# Shaping a minibinder against a Bradyrhizobium calcium-binding protein

A phenylalanine on a surface loop is the landmark of this site, with a leucine and an aspartate nearby. The target is a calcium-binding protein from Bradyrhizobium, possibly just one domain of it, and the binder has 64 residues. Every structure and outcome here is computed, and none is measured.

Target sequence: MTNQIGQDVITANGGSDQFNFVGFGSQAIINGPAHVDIVDHSTGLTVTVNSGNQIDTISGFGHDPLGVIDLANGAGNYHSVADIMSALRSDGHGGTVLALGSGPDAGSIDFVDAAISQLHASNFAIV

Starting binder: MIPLREAINRLPEKDIEELAELYNKARRKGEPVIVFPVYDEKGNATHVIKLYPSGEFVAFPVPQ

Predicted structure:
Amino acid sequence: MTNQIGQDVITANGGSDQFNFVGFGSQAIINGPAHVDIVDHSTGLTVTVNSGNQIDTISGFGHDPLGVIDLANGAGNYHSVADIMSALRSDGHGGTVLALGSGPDAGSIDFVDAAISQLHASNFAIV
Amino acid sequence: MIPLREAINRLPEKDIEELAELYNKARRKGEPVIVFPVYDEKGNATHVIKLYPSGEFVAFPVPQ
Repeated sequence: MTNQIGQDVITANGGSDQFNFVGFGSQAIINGPAHVDIVDHSTGLTVTVNSGNQIDTISGFGHDPLGVIDLANGAGNYHSVADIMSALRSDGHGGTVLALGSGPDAGSIDFVDAAISQLHASNFAIV
Repeated sequence: MIPLREAINRLPEKDIEELAELYNKARRKGEPVIVFPVYDEKGNATHVIKLYPSGEFVAFPVPQ
């Protein structure tokens, strides 16, 4: 079997959830203030983050070179992918953290077990 | 064919970076098809992968 199911849209609107992605080209769209744990066993996962959202962790992303984080509607207040790359910080446990703002309600993304060197400009977009 | 993620990770790192950039652009534009070969453990091309903007993919066997 060489075909995979197309896009699934997952909406998180508060609470804590874990979503496991497989296949190719799936989408996670994070709307509202939610705490989400994502497990990326797929290829080319797109995660769309809106302003004010919280994504707690993404695991497996460092092994999904086609994976993309779409920062939508001003999420994180980044103005270029270069600024995103410059903002990546070690999480102190072998992963990488990207802040999604600086206020008390700001979220972050922890790319569990993905070193900064495993994340590239092509893994991000401002939409 | 081996799993798509494994097939991509077997490509040379330079080719992986090029593919990722093309995929990122193709998804945002709704444009067609990124095409790349898949190699077996002996280094022989076995399939060609086509990726569609809809999130689907197709693997075509390569004639011997």

At the start, binder L4, Y23, L51 and F57 gather around that phenylalanine, target F24. Binder I8, L19 and Y23 lie against target L66, and binder R5 pairs with target D40. Each round makes substitutions in the parent sequence, the best binder so far, and is compared with it.

## Round 1

What does Y23R + I34E + K42N do?

Prediction: The variant ranks lower and is dropped. In the parent, Y23 on the second helix rests against target F24, G44 and L66 and hydrogen-bonds to the G44 backbone. Binder I34 and K42 have no lasting target contacts. The variant cannot be placed reliably. A charged arginine may suit this greasy patch poorly, but the three effects cannot be separated.

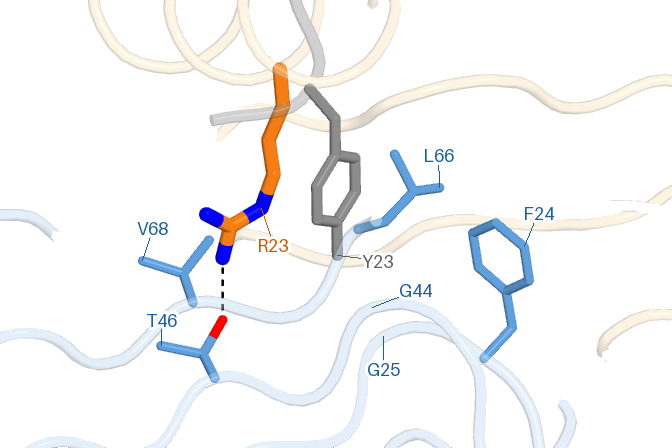
Y23R near target F24, G44 and L66, with the old side chain gray, the new one orange and target residues blue. Each close-up shows one of several predicted models, with close polar atoms joined by dashes; the discussion ignores those that don't recur across predictions.

## Round 2

How does Y23I + L51I + E56R fare?

Prediction: It is a poorer predicted binder, and its position on the target is uncertain. Binder Y23 and the strand residue L51 both lean on target F24 in the parent, while E56 only grazes it. The isoleucines remain hydrophobic but branch closer to the backbone, which could spoil that fit. The charge reversal at 56 may also contribute.

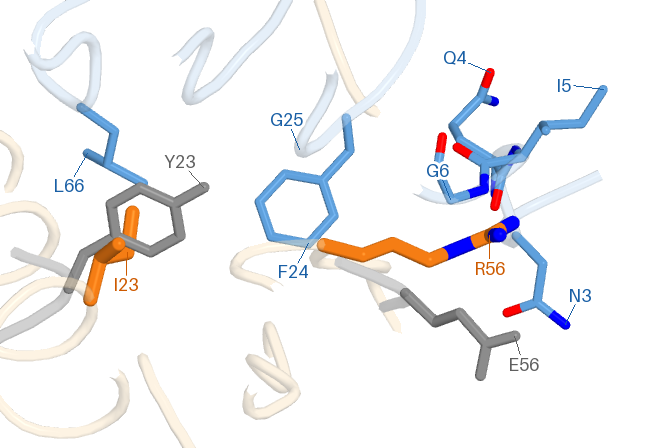
Y23I and E56R, laid onto the parent's pose, with target I5, F24 and L66.

## Round 3

What happens with N9Q + Y23I?

Prediction: Binding is less likely, by the model. Binder N9, on the first helix, hydrogen-bonds to the backbone of target H63 and touches P65. Glutamine carries the same amide farther out, and isoleucine lacks the hydroxyl of Y23. No dependable pose emerges, and either change could be responsible.

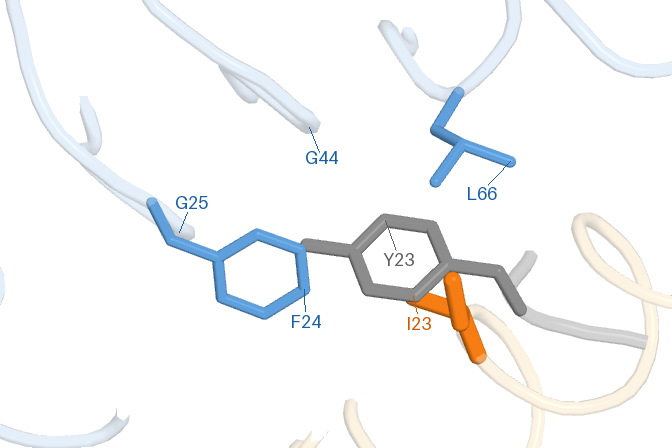
Y23I beside target F24, G44 and L66.

## Round 4

What about I34E alone?

Prediction: Predicted affinity decreases, and the parent stays. Binder I34, on the first strand, has no regular partner on the target, so contacts do not explain why the pose becomes uncertain. Glutamate favors strands less than isoleucine does, which might matter in this parent.

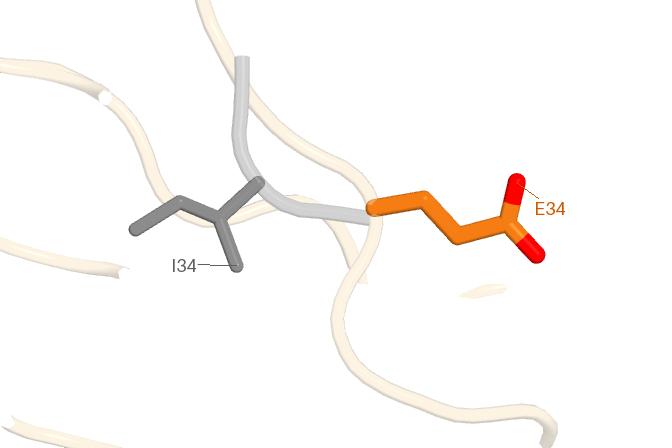
I34E, laid onto the parent's pose, with no target residue close enough to draw.

## Round 5

Where does F57Y lead?

Prediction: The variant ranks higher and becomes the parent sequence. On the third strand, F57 lies against target F24. Tyrosine adds a hydroxyl and makes no lasting target contact, and the binder shifts. In the new pose, binder I34 touches target I5, binder V35 meets target F24, and binder R27 forms a salt bridge with target D70. The gain may come from this repositioning.

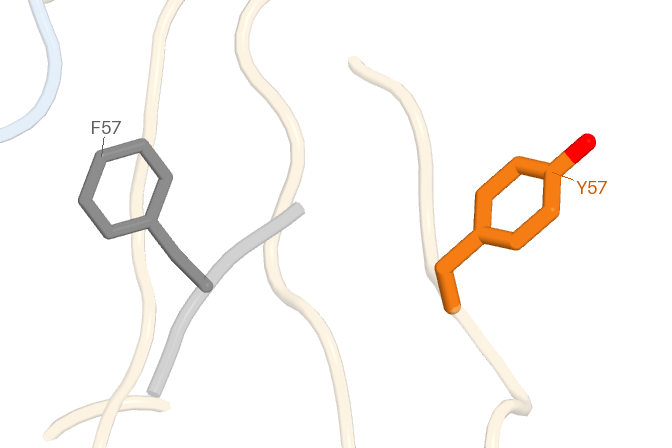
F57Y, with the old binder laid onto the new pose and no target residue close enough to draw.

## Round 6

How does Y23L + I34E + Y57F compare?

Prediction: It is a far poorer predicted binder, with no trustworthy placement. The variant gives up the hydrogen bond from Y23 to target G44, puts a charge where I34 touches target I5, and undoes F57Y. The loss cannot be assigned to any one of these.

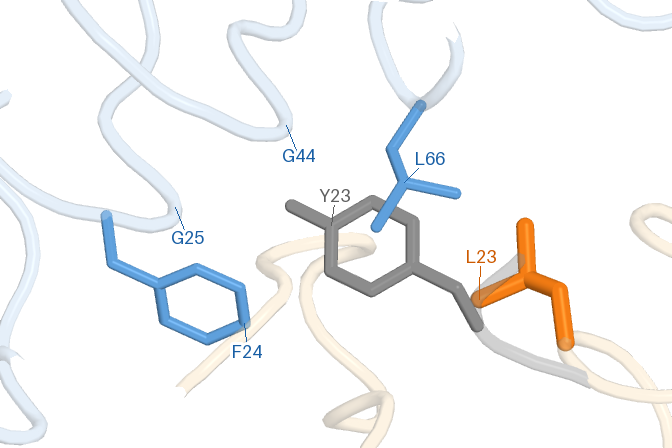
Y23L, laid onto the parent's pose, near target F24, G44 and L66.

## Round 7

What follows from R27V + V35L?

Prediction: Predicted affinity decreases sharply, and the pose is unresolved. From the second helix, R27 hydrogen-bonds to target T46 and pairs with D70, and valine can do neither. Leucine also adds bulk where binder V35 meets target F24. Losing the polar contacts is a plausible cause, though it is not tested separately.

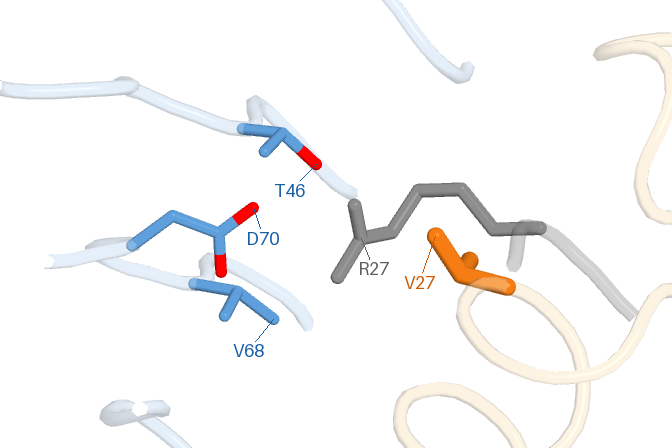
R27V facing target T46, V68 and D70.

## Round 8

What is the effect of R5L?

Prediction: The variant is much less likely to bind, by the model. Binder R5, on the first helix, forms a salt bridge with target D40, hydrogen-bonds to the backbone of D40, S42 and H63, and lies against H41, H63 and D64. Leucine has neither the charge nor side-chain hydrogen-bond donors. No reliable pose remains, which suggests that the arginine is an anchor.

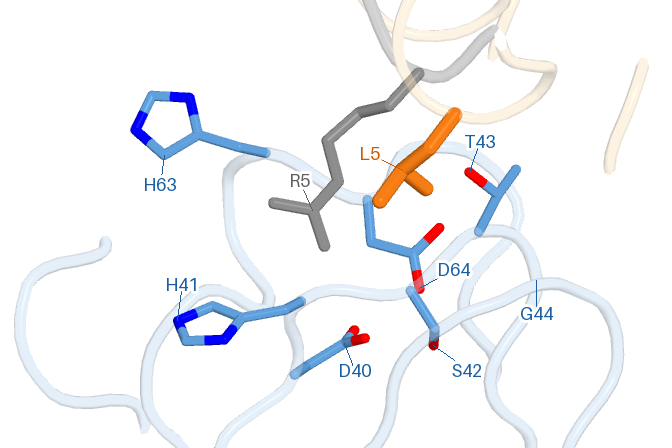
R5L, laid onto the parent's pose, among target D40, S42, H63 and D64.

## Round 9

What comes of I8V + I34E + K42N?

Prediction: This is a better predicted binder, and all three substitutions are carried forward. On the first helix, I8 touches target P65 and L66, whereas the smaller valine reaches only P65. Binder E34 loses the contact with target I5, and loop position 42 stays clear of the target. The backbone of binder R5 gains a hydrogen bond to target T43, so the helix may sit better. No single change can take the credit, but I34E, unfavorable in round 4, is tolerated in this setting.

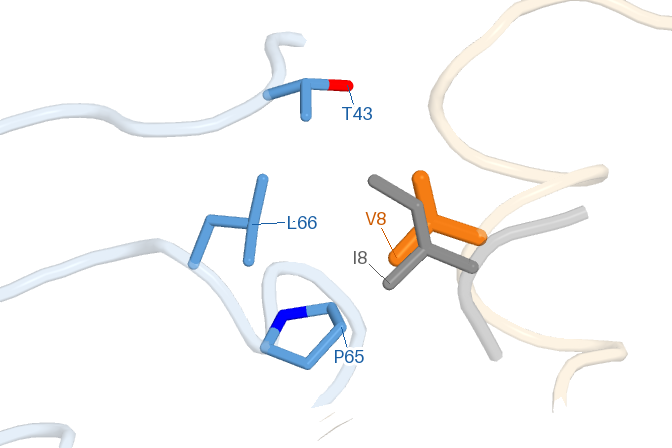
I8V near target T43, P65 and L66.

## Round 10

How does Y23L do by itself?

Prediction: It ranks far lower and is discarded. Leucine is hydrophobic, but it lacks the ring that Y23 sets against target F24 and L66 and the hydroxyl that can reach the G44 backbone. The model finds no convincing pose. In this parent, the smaller side chain apparently cannot stand in for tyrosine.

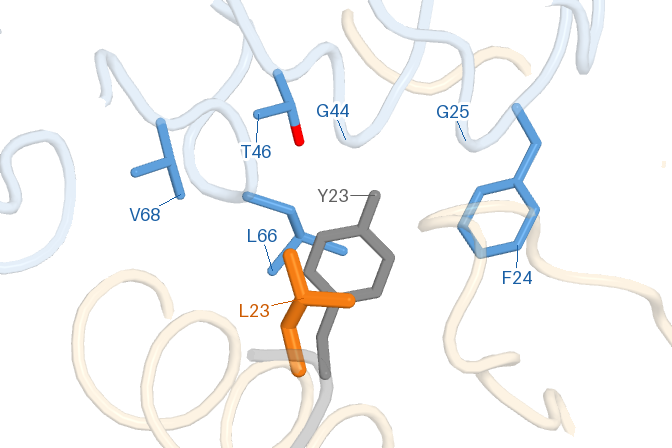
Y23L, laid onto the parent's pose, with target F24, G44, T46 and L66.

## Round 11

And E13D + Y23L + Y57F?

Prediction: Predicted affinity drops steeply, and the placement is doubtful. Binder E13, on the second helix, only brushes target H120, and Y57 has no persistent contact. Y23L alone causes a large loss in this parent, so the result says little about the other two changes.

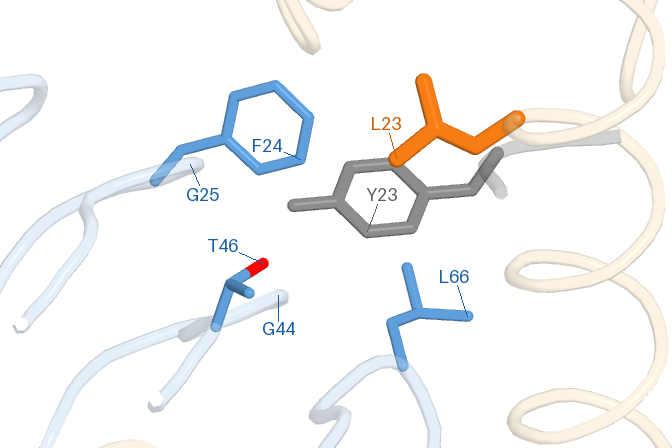
Y23L, laid onto the parent's pose, next to target F24, G44 and L66.

## Round 12

What does A7V + Y23H + E34I bring?

Prediction: The model makes binding far less likely and settles on no clear pose. Neither A7 nor E34 holds the target in the parent. Histidine keeps a ring at binder position 23, but a smaller, more polar one that may cover target F24 and L66 poorly. Its share of the loss is unknown.

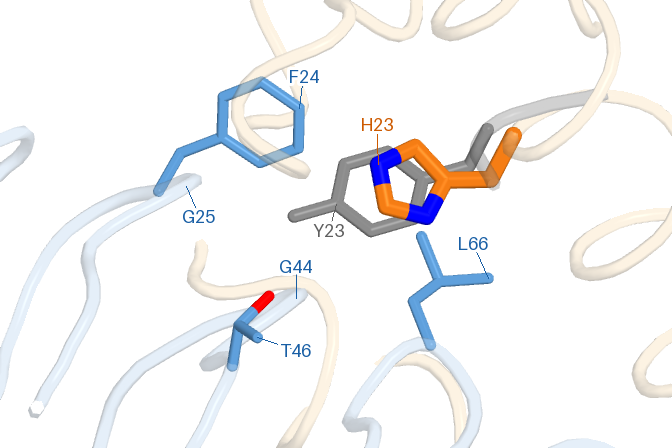
Y23H, laid onto the parent's pose, by target F24, G44 and L66.

## Round 13

How does P12E turn out?

Prediction: The variant ranks much lower and cannot be positioned with confidence. Binder P12 lies in the loop between the helices without a stable target contact, so no lost contact explains this. Proline may stiffen the turn, or glutamate may be unwelcome near target D64.

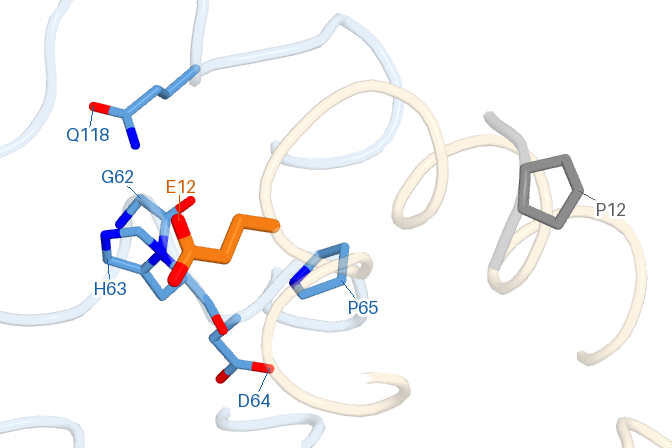
P12E, laid onto the parent's pose, near target H63, D64 and P65.

## Round 14

What does E21K change?

Prediction: It gives a much poorer predicted binder with an uncertain pose. Binder E21, on the second helix, does not engage the target, leaving the result unexplained by contacts. Reversing the charge might upset interactions within the binder.

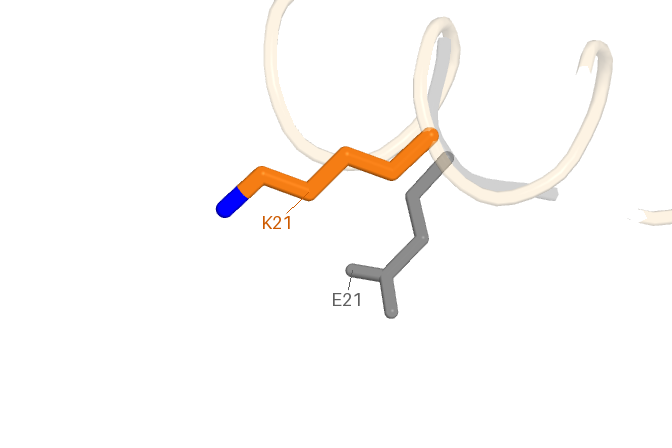
E21K, with no target residue close enough to draw.

## Round 15

What is the result of R28L?

Prediction: Predicted affinity decreases, so R28 stays. This arginine on the second helix forms a salt bridge with target D70, while leucine merely skims target V127. The binder shifts: its V8 gains target L66, and its N24 gains target V68 and a hydrogen bond to the F124 backbone. Binder V33 and V35, however, leave target F24. The new contacts seem not to repay these losses.

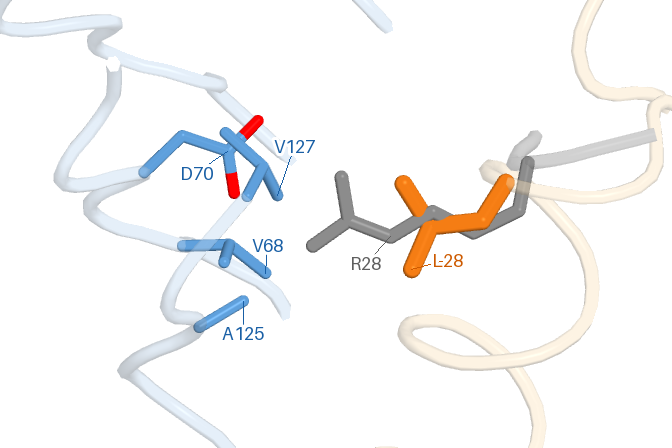
R28L near target V68, D70, A125 and V127.

## Round 16

How does Y23L + K50I perform?

Prediction: It ranks far higher and becomes the parent sequence. Binder L23 keeps target F24 and L66 and adds I5, while giving up G44. Binder R27 now hydrogen-bonds to the backbone of target G44 and L66 and releases D70. Binder V8 gains target L66, and binder V33 leaves target F24.

Position 50, on the binder's second strand, has no lasting target contact as lysine or isoleucine. Yet K50I is the only difference from round 10, so it is what turns the outcome around. Isoleucine may steady the sheet in a way that lets L23 fit. K50I is not tested alone.

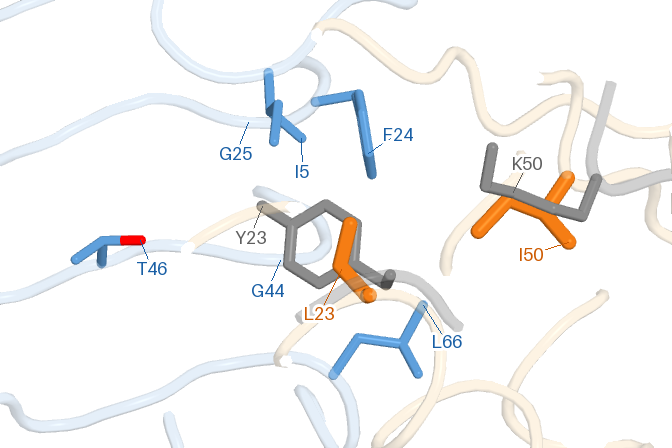
Y23L and K50I with target I5, F24, G44 and L66.

## The resulting design

The best design comes from round 16 and carries I8V + Y23L + I34E + K42N + K50I + F57Y. It ranks far above the start, and its interface is predicted with confidence.

Final binder: MIPLREAVNRLPEKDIEELAELLNKARRKGEPVEVFPVYDENGNATHVIILYPSGEYVAFPVPQ

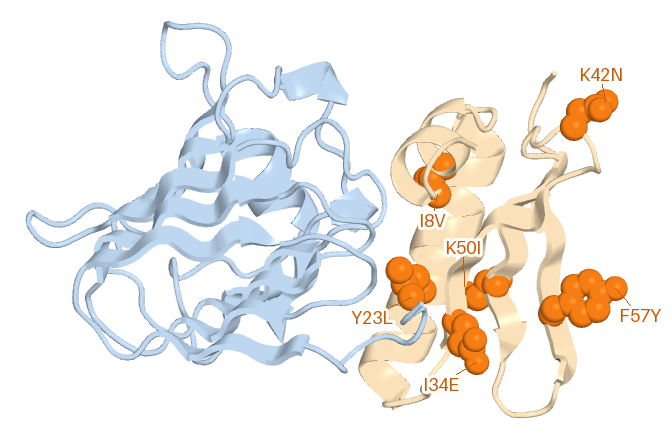
The whole final complex, with the target pale blue, the binder pale orange and the side chains that differ from the start as orange spheres.

## What does this target want from a binder?

The predictions favor an arginine at binder position 5, pairing with target D40 and bonding to the surrounding backbone. They also favor arginine at 28, facing target D70. Binder R27 bonds to target T46 and the G44 and L66 backbone, though it is never replaced alone.

Between these polar contacts, the modelled interface is hydrophobic. Binder L4, L23 and V35 cover target F24, binder V8, L19 and L23 cover target L66, and binder I16 rests on target P65. At the edges, the amides of binder N9 and N24 reach the backbone of target H63 and S122, while binder V33 and V35 pair backbone to backbone with target I5 and N3.

At binder position 23, the predictions favor tyrosine, or leucine when I50 accompanies it, and that pair ranks highest. They disfavor leucine in place of R5 or R28, and Y23L without K50I. Binder positions without steady target contacts also need care: the model prefers Y57 to F57 and penalizes P12E and E21K heavily.